# A helical minibinder against a flavin reductase-like protein

## The starting interface

The starting design was a 67-residue minibinder that laid its second helix across the target, a flavin reductase-like domain-containing protein from Bacillota. The first and third helices and a loop made the flanking contacts. All structures and binding effects described here were computed, not measured.

Target sequence: METKEAFDLLNKQLPKGVFLNVKNDNKVNTMVIGWATVGRVWGKEIMTVMVRFSRNTYDLIKNADSFTVSVPEYDTIKKEIAFMGTKSGRDFDKYKETGLTLCDAKSVESPIINEAKVHYECKIVYKQSMDPTGIIDYENIEKRFYEGNNDYHMIFYGEILNVYDK

Starting binder: QKKFFKFSEEDKKIFEKFLEYVKENGEDIDIQELVQATSIFERMARGDENYREQLPNNPLIKKILGI

A model of the two together, with the target as the first chain:
């Protein structure tokens, strides 16, 4: 699959949910995300993902070497996405409950979700805590997502080592 | 030994209603609202005392609670 076709699917599917997968210290977790970017930074193809400090996945990804993003075929597996989006790895075997399966990635330690269509395999090369003073659009960013909780995101920059359909 | 706050039965019922609603209606749920709702409940699980103030700010939670 060409990079352009993969990005078109990612962009369409993000509002409907995609899977962020992380493995570190023999622990694995998946969370559903609706925000990511793809572009070029530092002469590399970079995917950014954002994880709130409160999420179970943050504890895993903060010192991880890699992540993957598994993109479902457009507008499919909606119940599985929703169920995966409600489950914390702390309390439930969410892969068993959703019927989604992990399998090995080609180029990184973090696994992929087998039932998804497209996979981004990323090496983490930089991370940055959001600086709240950098939020300019108060109404659509601070007020909507952060006011009253202070649960900002860590932004992870992943060099895309591989992108493919399965 | 320091005492911890007890989470109310009402808070547990709210979370259970949320899970039940998602199970029954998963195909029709706005994923951004779901992801934000899950973050609120994960803050509850971590013992964050102000998570209750955020419950009415989430459109999905408002819908489930009828507020």
């Amino acid at each position: 699959m060409e990079t352009k076709e993969a990005f078109d699917l990612l962009n369409k599917q993000l509002p409907k949910g995609v899977f962020l997968n992380v493995k570190n210290d023999n622990k694995v977790n998946t969370m559903v995300i609706g925000w990511a970017t793809v572009g070029r930074v530092w002469g590399k193809e970079i995917m950014t993902v954002m994880v709130r400090f409160s999420r179970n996945t943050y504890d895993l990804i903060k010192n991880a070497d890699s992540f993957t993003v598994s993109v479902p075929e457009y507008d499919t597996i909606k119940k599985e996405i929703a169920f995966m989006g409600t489950k914390s790895g702390r309390d439930f075997d969410k892969y068993k409950e959703t019927g989604l399966t992990l399998c090995d990635a080609k180029s990184v330690e973090s696994p992929i979700i087998n039932e998804a269509k497209v996979h981004y395999e990323c090496k983490i090369v930089y991370k940055q805590s959001m600086d709240p003073t950098g939020i300019i659009d108060y109404e659509n960013i601070e007020k909507r997502f952060y006011e009253g909780n202070n649960d900002y995101h860590m932004i992870f920059y992943g060099e895309i080592l591989n992108v493919y359909d399965k | 030994q320091k005492k911890f706050f007890k989470f109310s039965e009402e808070d547990k019922k709210i979370f259970e209603k949320f899970l039940e609603y998602v199970k029954e209606n998963g195909e029709d749920i706005d994923i951004q609202e779901l992801v934000q709702a899950t973050s609120i409940f994960e803050r509850m699980a971590r013992g964050d005392e102000n998570y209750r103030e955020q419950l009415p700010n989430n459109p999905l939670i408002k819908k489930i609670l009828g507020i």

Binder helix 1 rested Phe18, Leu19 and Val22 against target Thr86, while helix 2 ran from around target Lys16 and Trp35 toward Arg55. Each candidate was made from the working design, the best so far, and its substitutions were carried forward only if it did better. Substituted residues always belong to the binder.

## Helix 2 and its flanks

The first candidate combined Glu27→Asp and Gln54→Ala. Glu27, in a loop, lay against target Lys78 and Lys79; Gln54, in helix 3, touched Gly148 and Asn149 and hydrogen-bonded to the Gly148 backbone. The pair was a predicted loss for binding. No reliable pose emerged, though alanine could not have kept that side-chain hydrogen bond.

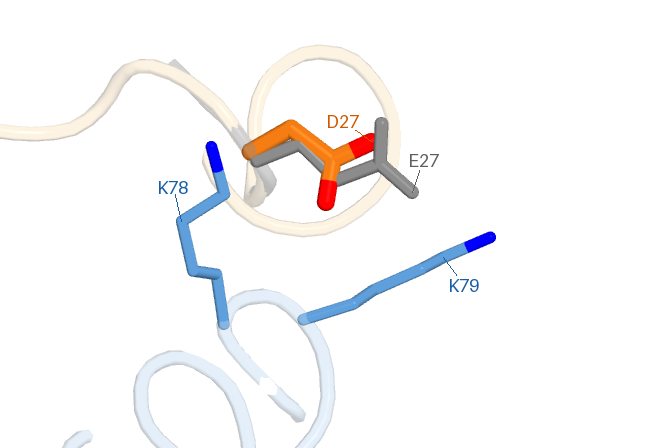
Glu27→Asp beside Lys78 and Lys79, with the old side chain gray, the new one orange and target residues blue. Dashes in these pictures mark polar contacts in a single prediction; some don't hold up in repeat predictions, and the text doesn't count them.

Leu34→Lys and Glu42→Thr both altered helix 2. Leu34 covered target Ala82 and Gly85; Glu42 formed a salt bridge with Arg55, hydrogen-bonded to the Asn56 backbone and touched Ser88. Grafting them onto the working design loosened its predicted grip. Its placement became uncertain, perhaps because charge entered a nonpolar contact and left a polar one.

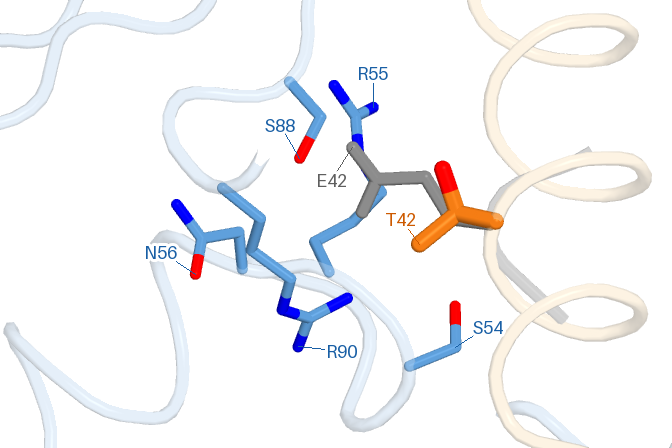
Glu42→Thr near target Arg55, Asn56 and Ser88, overlaid on the earlier pose.

Next came Val35→Tyr, Glu42→Ala and Asn50→Val. Val35 sat against target Val32 and Glu42 against Arg55, while Asn50 in helix 3 had no regular partner. Per the model, the set probably impaired recognition severely. No dependable complex formed; a crowded ring and a missing carboxylate were both plausible causes.

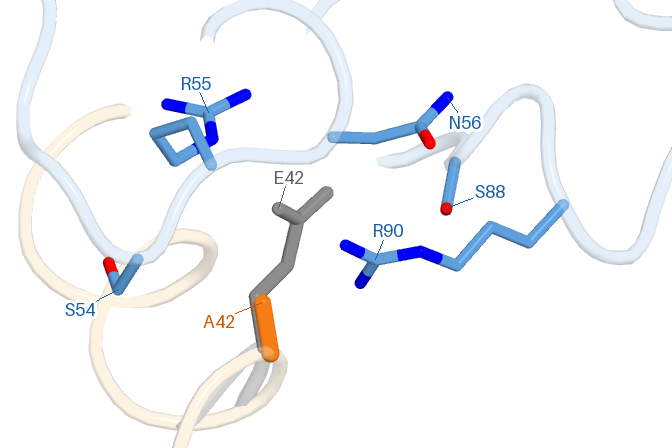
Glu42→Ala near target Arg55 and Asn56, overlaid on the earlier pose.

Leu34→Gly, Glu42→Gly and Arg43→Gly removed side chains facing target Ala82, Arg55 and, for Arg43, Ser54, Asn149 and Asp151. Predicted binding dropped sharply, with no settled pose. Glycine offers little contact surface and tends to destabilize helices, so helix 2 itself may have suffered.

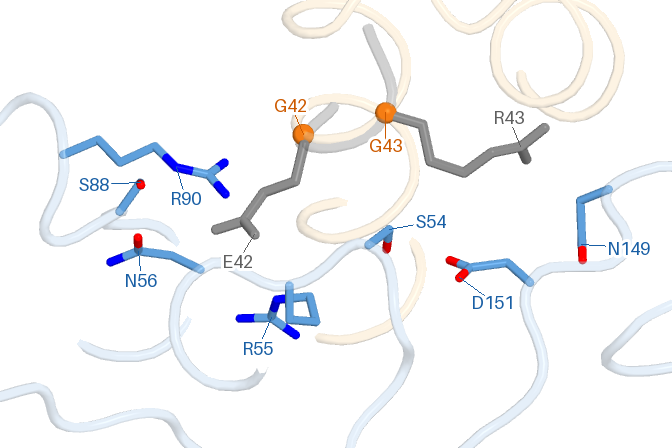
Glu42→Gly and Arg43→Gly near target Ser54, Arg55 and Asp151, overlaid on the earlier pose.

Glu27→Asp, at the contact with target Lys78 and Lys79, returned with Thr38→Asn. Thr38, in helix 2, touched target Thr86 and hydrogen-bonded to the Gly85 backbone. Swapped into the working design, they did not appreciably alter predicted binding, and were not kept.

Asn38 preserved both contacts and reached Arg55, whereas Asp27 touched only Lys79. Binder Lys2 met target Asp91, but Glu42 lost its salt bridge and Gln54 its packing on Gly148. Gains and losses may have cancelled.

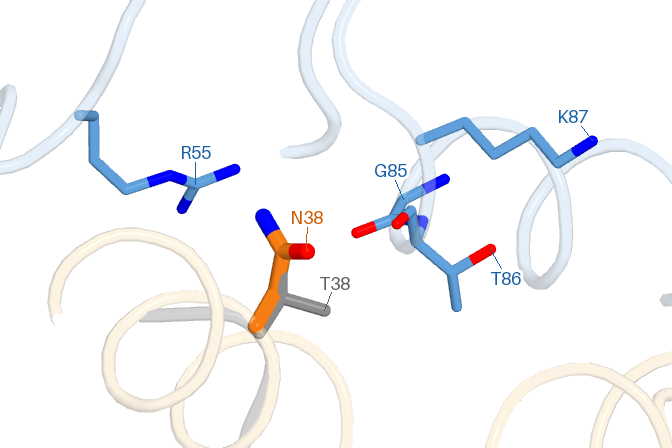
Thr38→Asn among target Arg55, Gly85, Thr86 and Lys87.

Glu27→Arg reversed the charge beside target Lys78 and Lys79, and Val35→Tyr enlarged the residue on target Val32. The combination was a large predicted loss. The binder could not be placed reliably, which would fit repulsion from the lysines, crowding by tyrosine, or both.

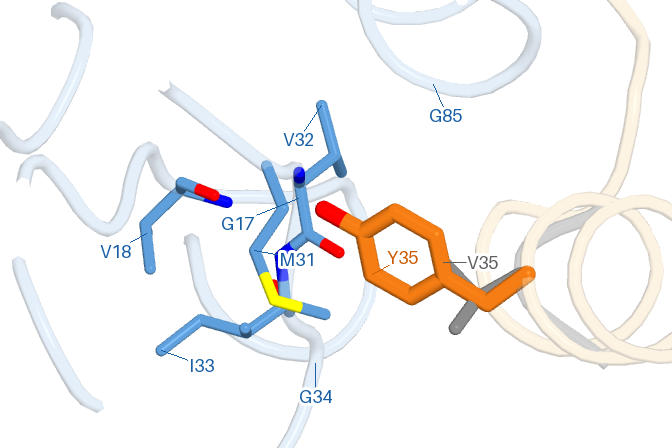
Val35→Tyr near target Met31, Val32 and Ile33, overlaid on the earlier pose.

## The edges at target Arg55 and Gly148

Glu42→Ser shortened the partner of target Arg55, while Gln54→Glu charged the residue bonded to target Gly148. Adding both greatly loosened the modelled grip, and the pose was unresolved. Serine probably lacked the reach, and glutamate cannot donate a hydrogen bond to a backbone carbonyl as glutamine can.

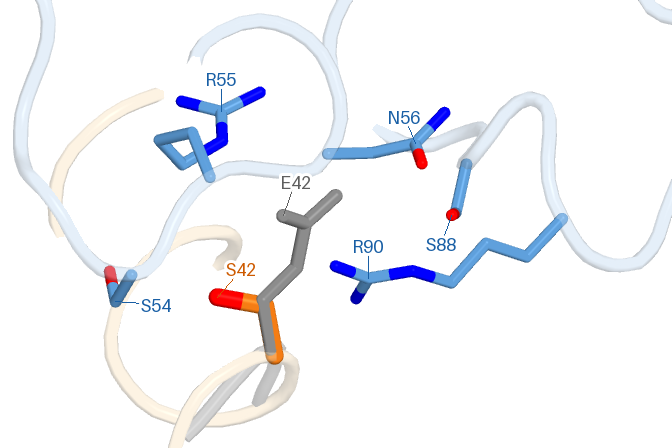
Glu42→Ser near target Arg55 and Asn56, overlaid on the earlier pose.

Gln36→Arg replaced a helix 2 residue that hydrogen-bonded to target Arg52 and touched Phe145; Glu42→Asp shortened the acid at Arg55. The model suggested that this impaired recognition, and offered no firm pose. Arginine facing Arg52 could have been repelled, and aspartate may have fallen short.

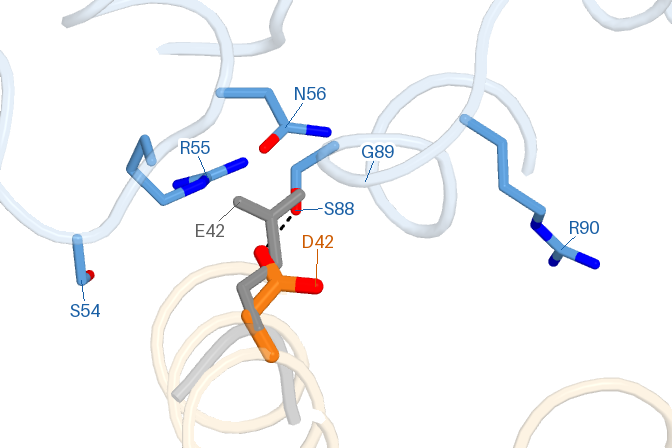
Glu42→Asp near target Arg55, Asn56 and Ser88.

Glu27→Pro, Glu42→Asn and Arg43→Lys changed the contacts with target Lys78 and Lys79, Arg55, and Asp151, respectively. Computed binding fell, and the docking was doubtful. Removing acids from two basic patches may have contributed, as may a stiffer loop.

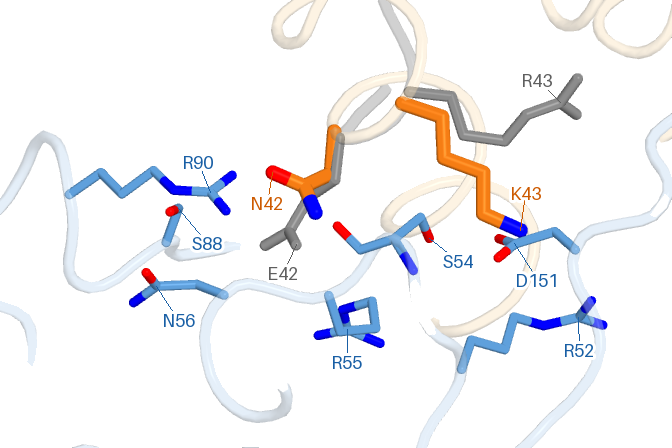
Arg43→Lys and Glu42→Asn near target Ser54, Arg55 and Asp151, overlaid on the earlier pose.

Glu27→Asp and Gln54→Asn trimmed a methylene from the residues facing target Lys79 and Gly148. Together they badly impaired predicted binding, leaving no trustworthy pose. Since Asp27 had been tolerated alongside Asn38, suspicion fell on the shorter amide at 54, although it was never tested alone.

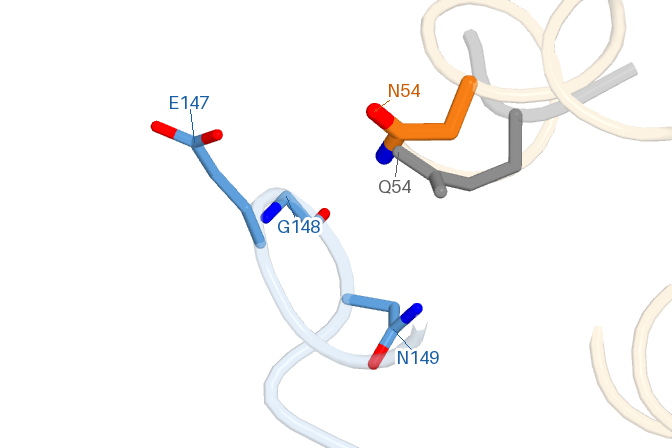
Gln54→Asn near target Glu147, Gly148 and Asn149, overlaid on the earlier pose.

Lys23→Phe altered a helix 1 residue with no consistent contact, and Arg43→Thr the one lying on target Ser54, Asn149 and Asp151. This was a loss for modelled binding. Without a credible pose the cause stayed unclear, though β-branched threonine is a poor helix former.

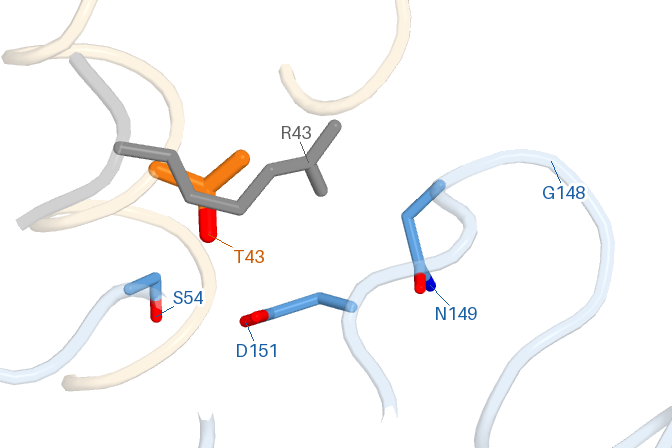
Arg43→Thr near target Ser54, Asn149 and Asp151.

Gln32→Glu, Gln36→Ala and Arg43→Glu all lay along helix 2. The glutamines hydrogen-bonded to target Trp35 and Arg52, respectively, and both touched Phe145; Arg43 adjoined Asp151. Introducing them weakened the predicted grip and left the arrangement uncertain. Alanine could not bond to Arg52, and Glu43 may have repelled Asp151.

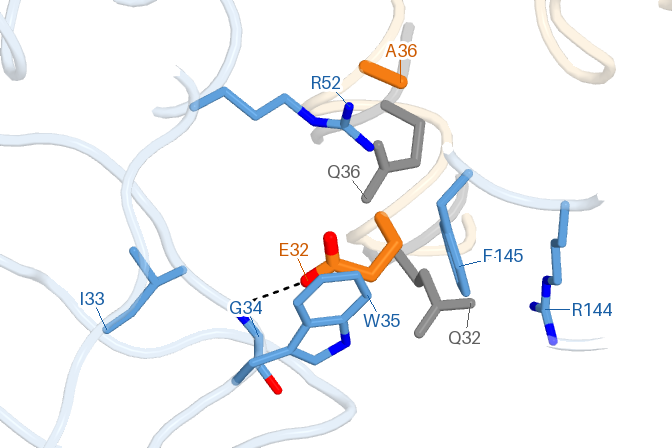
Gln32→Glu and Gln36→Ala near target Trp35, Arg52 and Phe145.

Lys23→Arg, Leu34→Phe and Gln54→Leu changed, in turn, a residue without a steady partner, the cover over target Ala82 and Gly85, and the bond to Gly148. Per the model, recognition probably suffered greatly. No clear pose remained; phenylalanine may have been too bulky, and leucine has no polar side chain to offer.

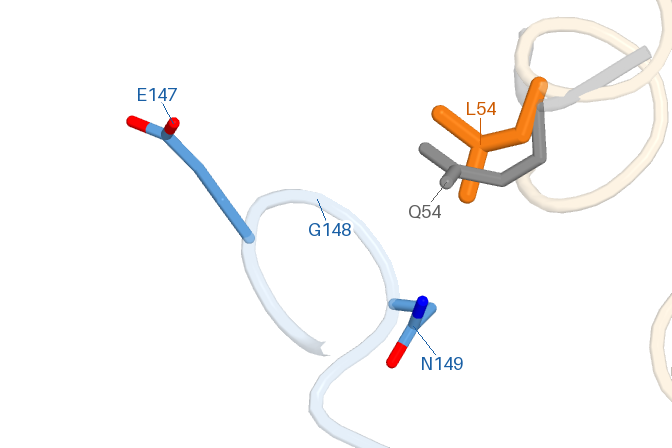
Gln54→Leu near target Gly148 and Asn149, overlaid on the earlier pose.

Gly26→Arg enlarged a loop residue that grazed target Lys78, Lys79 and Ala82, while Arg43→Gln neutralized the neighbor of Asp151. Expected binding dropped steeply, without a convincing pose. Arginine beside the target's lysines, in a loop perhaps reliant on glycine's flexibility, was one possible cause.

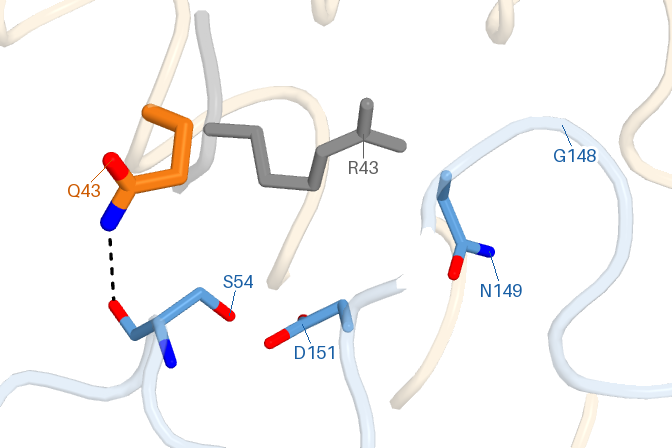
Arg43→Gln near target Ser54, Asn149 and Asp151.

## The central face of helix 2 and the helix 1 flank

Val35→Asp put an acid where valine had touched target Val32, and Arg43→Ala cut back the side chain on Ser54, Asn149 and Asp151. The pair boosted predicted binding greatly and became the working design.

Asp35 formed salt bridges with target Arg52 and Arg55, while Ala43 only brushed Ser54. Binder Phe15 now met target Lys87, Lys23 paired with Glu97, and Ile31 reached Gly17, although Gln54 no longer packed against Gly148. A carboxylate satisfying both arginines was an attractive explanation, but alanine's share could not be separated. Arg43 was evidently dispensable in this setting.

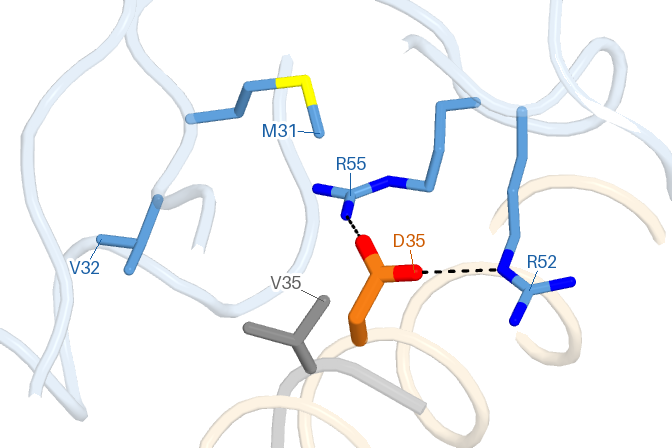
Val35→Asp with target Met31, Val32, Arg52 and Arg55.

Gln1→Asp and Ile29→Val changed loop residues without regular contacts, and Phe15→Tyr added a hydroxyl to the helix 1 ring on target Lys87. The set was a predicted gain and was carried forward.

Tyr15 kept the packing and hydrogen-bonded to the Lys87 backbone. Asp1 remained free, Val29 skimmed target Ala82, and Gln54 settled back onto Gly148. The hydroxyl may have helped anchor helix 1, though its effect was not isolated.

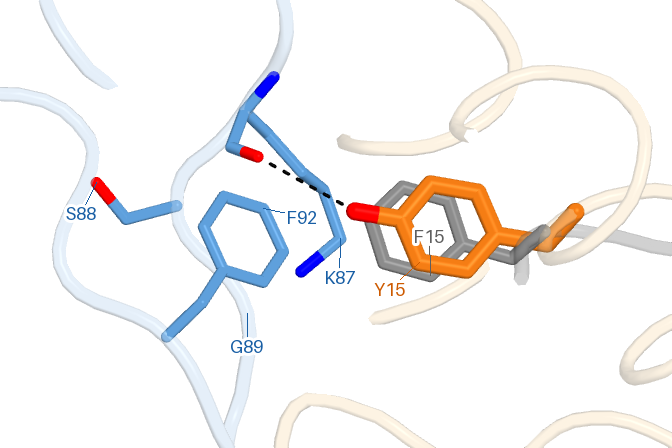
Phe15→Tyr beside target Lys87, Ser88, Gly89 and Phe92.

Asp30→Leu, at a loop position with no steady contact, came with Thr38→Val and Glu42→His. Thr38 still bonded to target Gly85 and Glu42 to Arg55 and Asn56, and both now touched Lys87. Grafting these in greatly loosened the predicted grip, and no secure pose was found. Valine has threonine's shape without its hydroxyl, and histidine lacks the negative charge, so lost polar anchors were a likely reason.

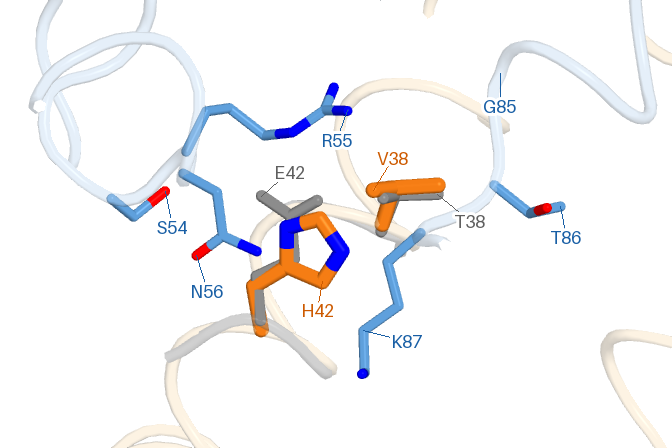
Glu42→His and Thr38→Val near target Arg55, Asn56 and Gly85, overlaid on the earlier pose.

Lys2→Glu, near the N-terminus, and Glu33→Asp, in helix 2, replaced residues with no persistent target partners. The model indicated that they probably impaired recognition.

Glu2 stayed free, and Asp33 formed a salt bridge with target Arg144, but the pose shifted. Binder Ile31 gained contacts with target Pro15 and Ile33, while Tyr15 lost its hydrogen bond, Leu19 left target Phe92 and Val22 left Phe83. The new contacts apparently did not repay the loosening of helix 1.

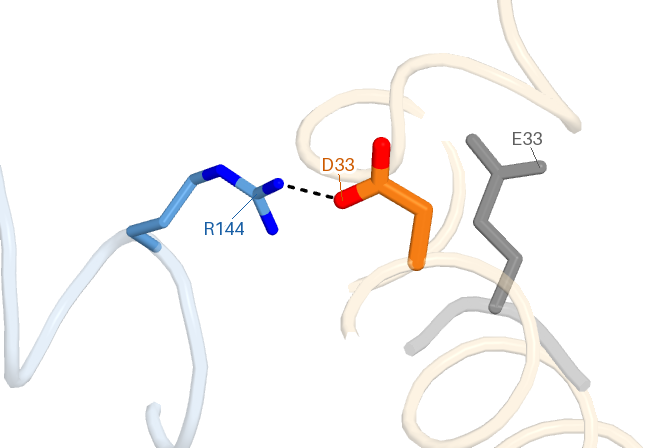
Glu33→Asp beside target Arg144.

Gly26→Glu altered the loop skirting target Lys78, Lys79 and Ala82, alongside Ser39→Thr and Phe41→Trp in helix 2. Ser39 touched target Arg55 and hydrogen-bonded to Asp151; Phe41 grazed Lys87. Predicted binding dropped heavily.

Glu26 lay against Lys79, and Thr39 touched Arg52 and Arg55 but no longer bonded to Asp151. Trp41 found no steady partner. Binder Tyr15, Leu19 and Val22 lost the same contacts as in the previous candidate, suggesting again that the seating of helix 1 mattered.

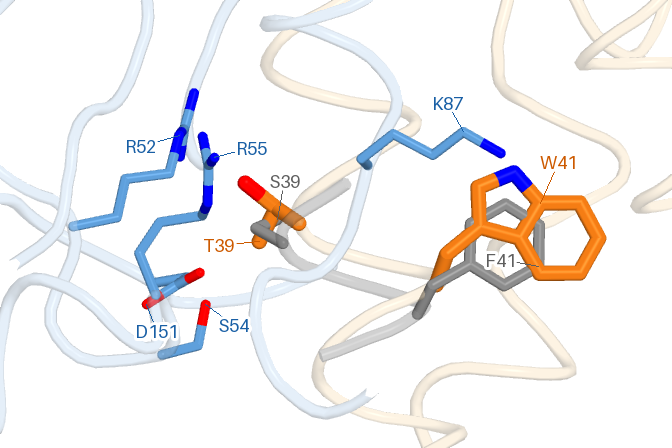
Ser39→Thr and Phe41→Trp near target Arg52, Arg55, Lys87 and Asp151.

## The assembled interface

The best design carried Val35→Asp and Arg43→Ala together with Gln1→Asp, Phe15→Tyr and Ile29→Val. Its predicted binding was far better than that of the start, and its interface was modelled with confidence.

Final binder: DKKFFKFSEEDKKIYEKFLEYVKENGEDVDIQELDQATSIFEAMARGDENYREQLPNNPLIKKILGI

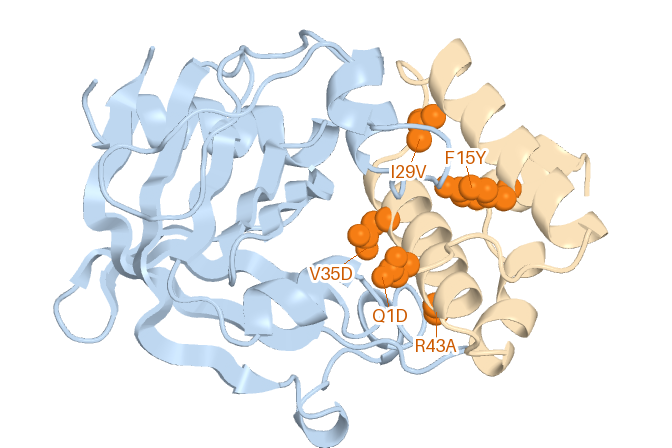
The final complex, with the target pale blue, the binder pale orange and side chains that differ from the start as orange spheres.

The predictions favored a polar core on binder helix 2: a short acid at 35 for target Arg52 and Arg55, glutamate at 42 for Arg55 and Asn56, a small hydrogen-bond donor at 38 for Gly85, and serine at 39 for Asp151. Alanine sufficed at 43 alongside Asp35. Binder Arg46 and Tyr51 added hydrogen bonds around target Ser54, Asn56 and Asp151, while glutamines at 36 and 54 bonded to the Phe145 and Gly148 backbones.

On the flank, they favored tyrosine at 15 against target Lys87, and nonpolar residues at 18, 19, 22 and 34 over the surface spanning Ala82 to Phe92. Binder Lys23 paired with target Glu97, and an acid at 27 suited Lys78 and Lys79.

They disfavored tyrosine at 35, arginine facing the target's basic patches, multiple glycines in helix 2, replacing Leu34, Glu42 or Gln54, and gaining peripheral contacts at the expense of helix 1. Because every candidate combined substitutions, these preferences remain inferences about individual positions.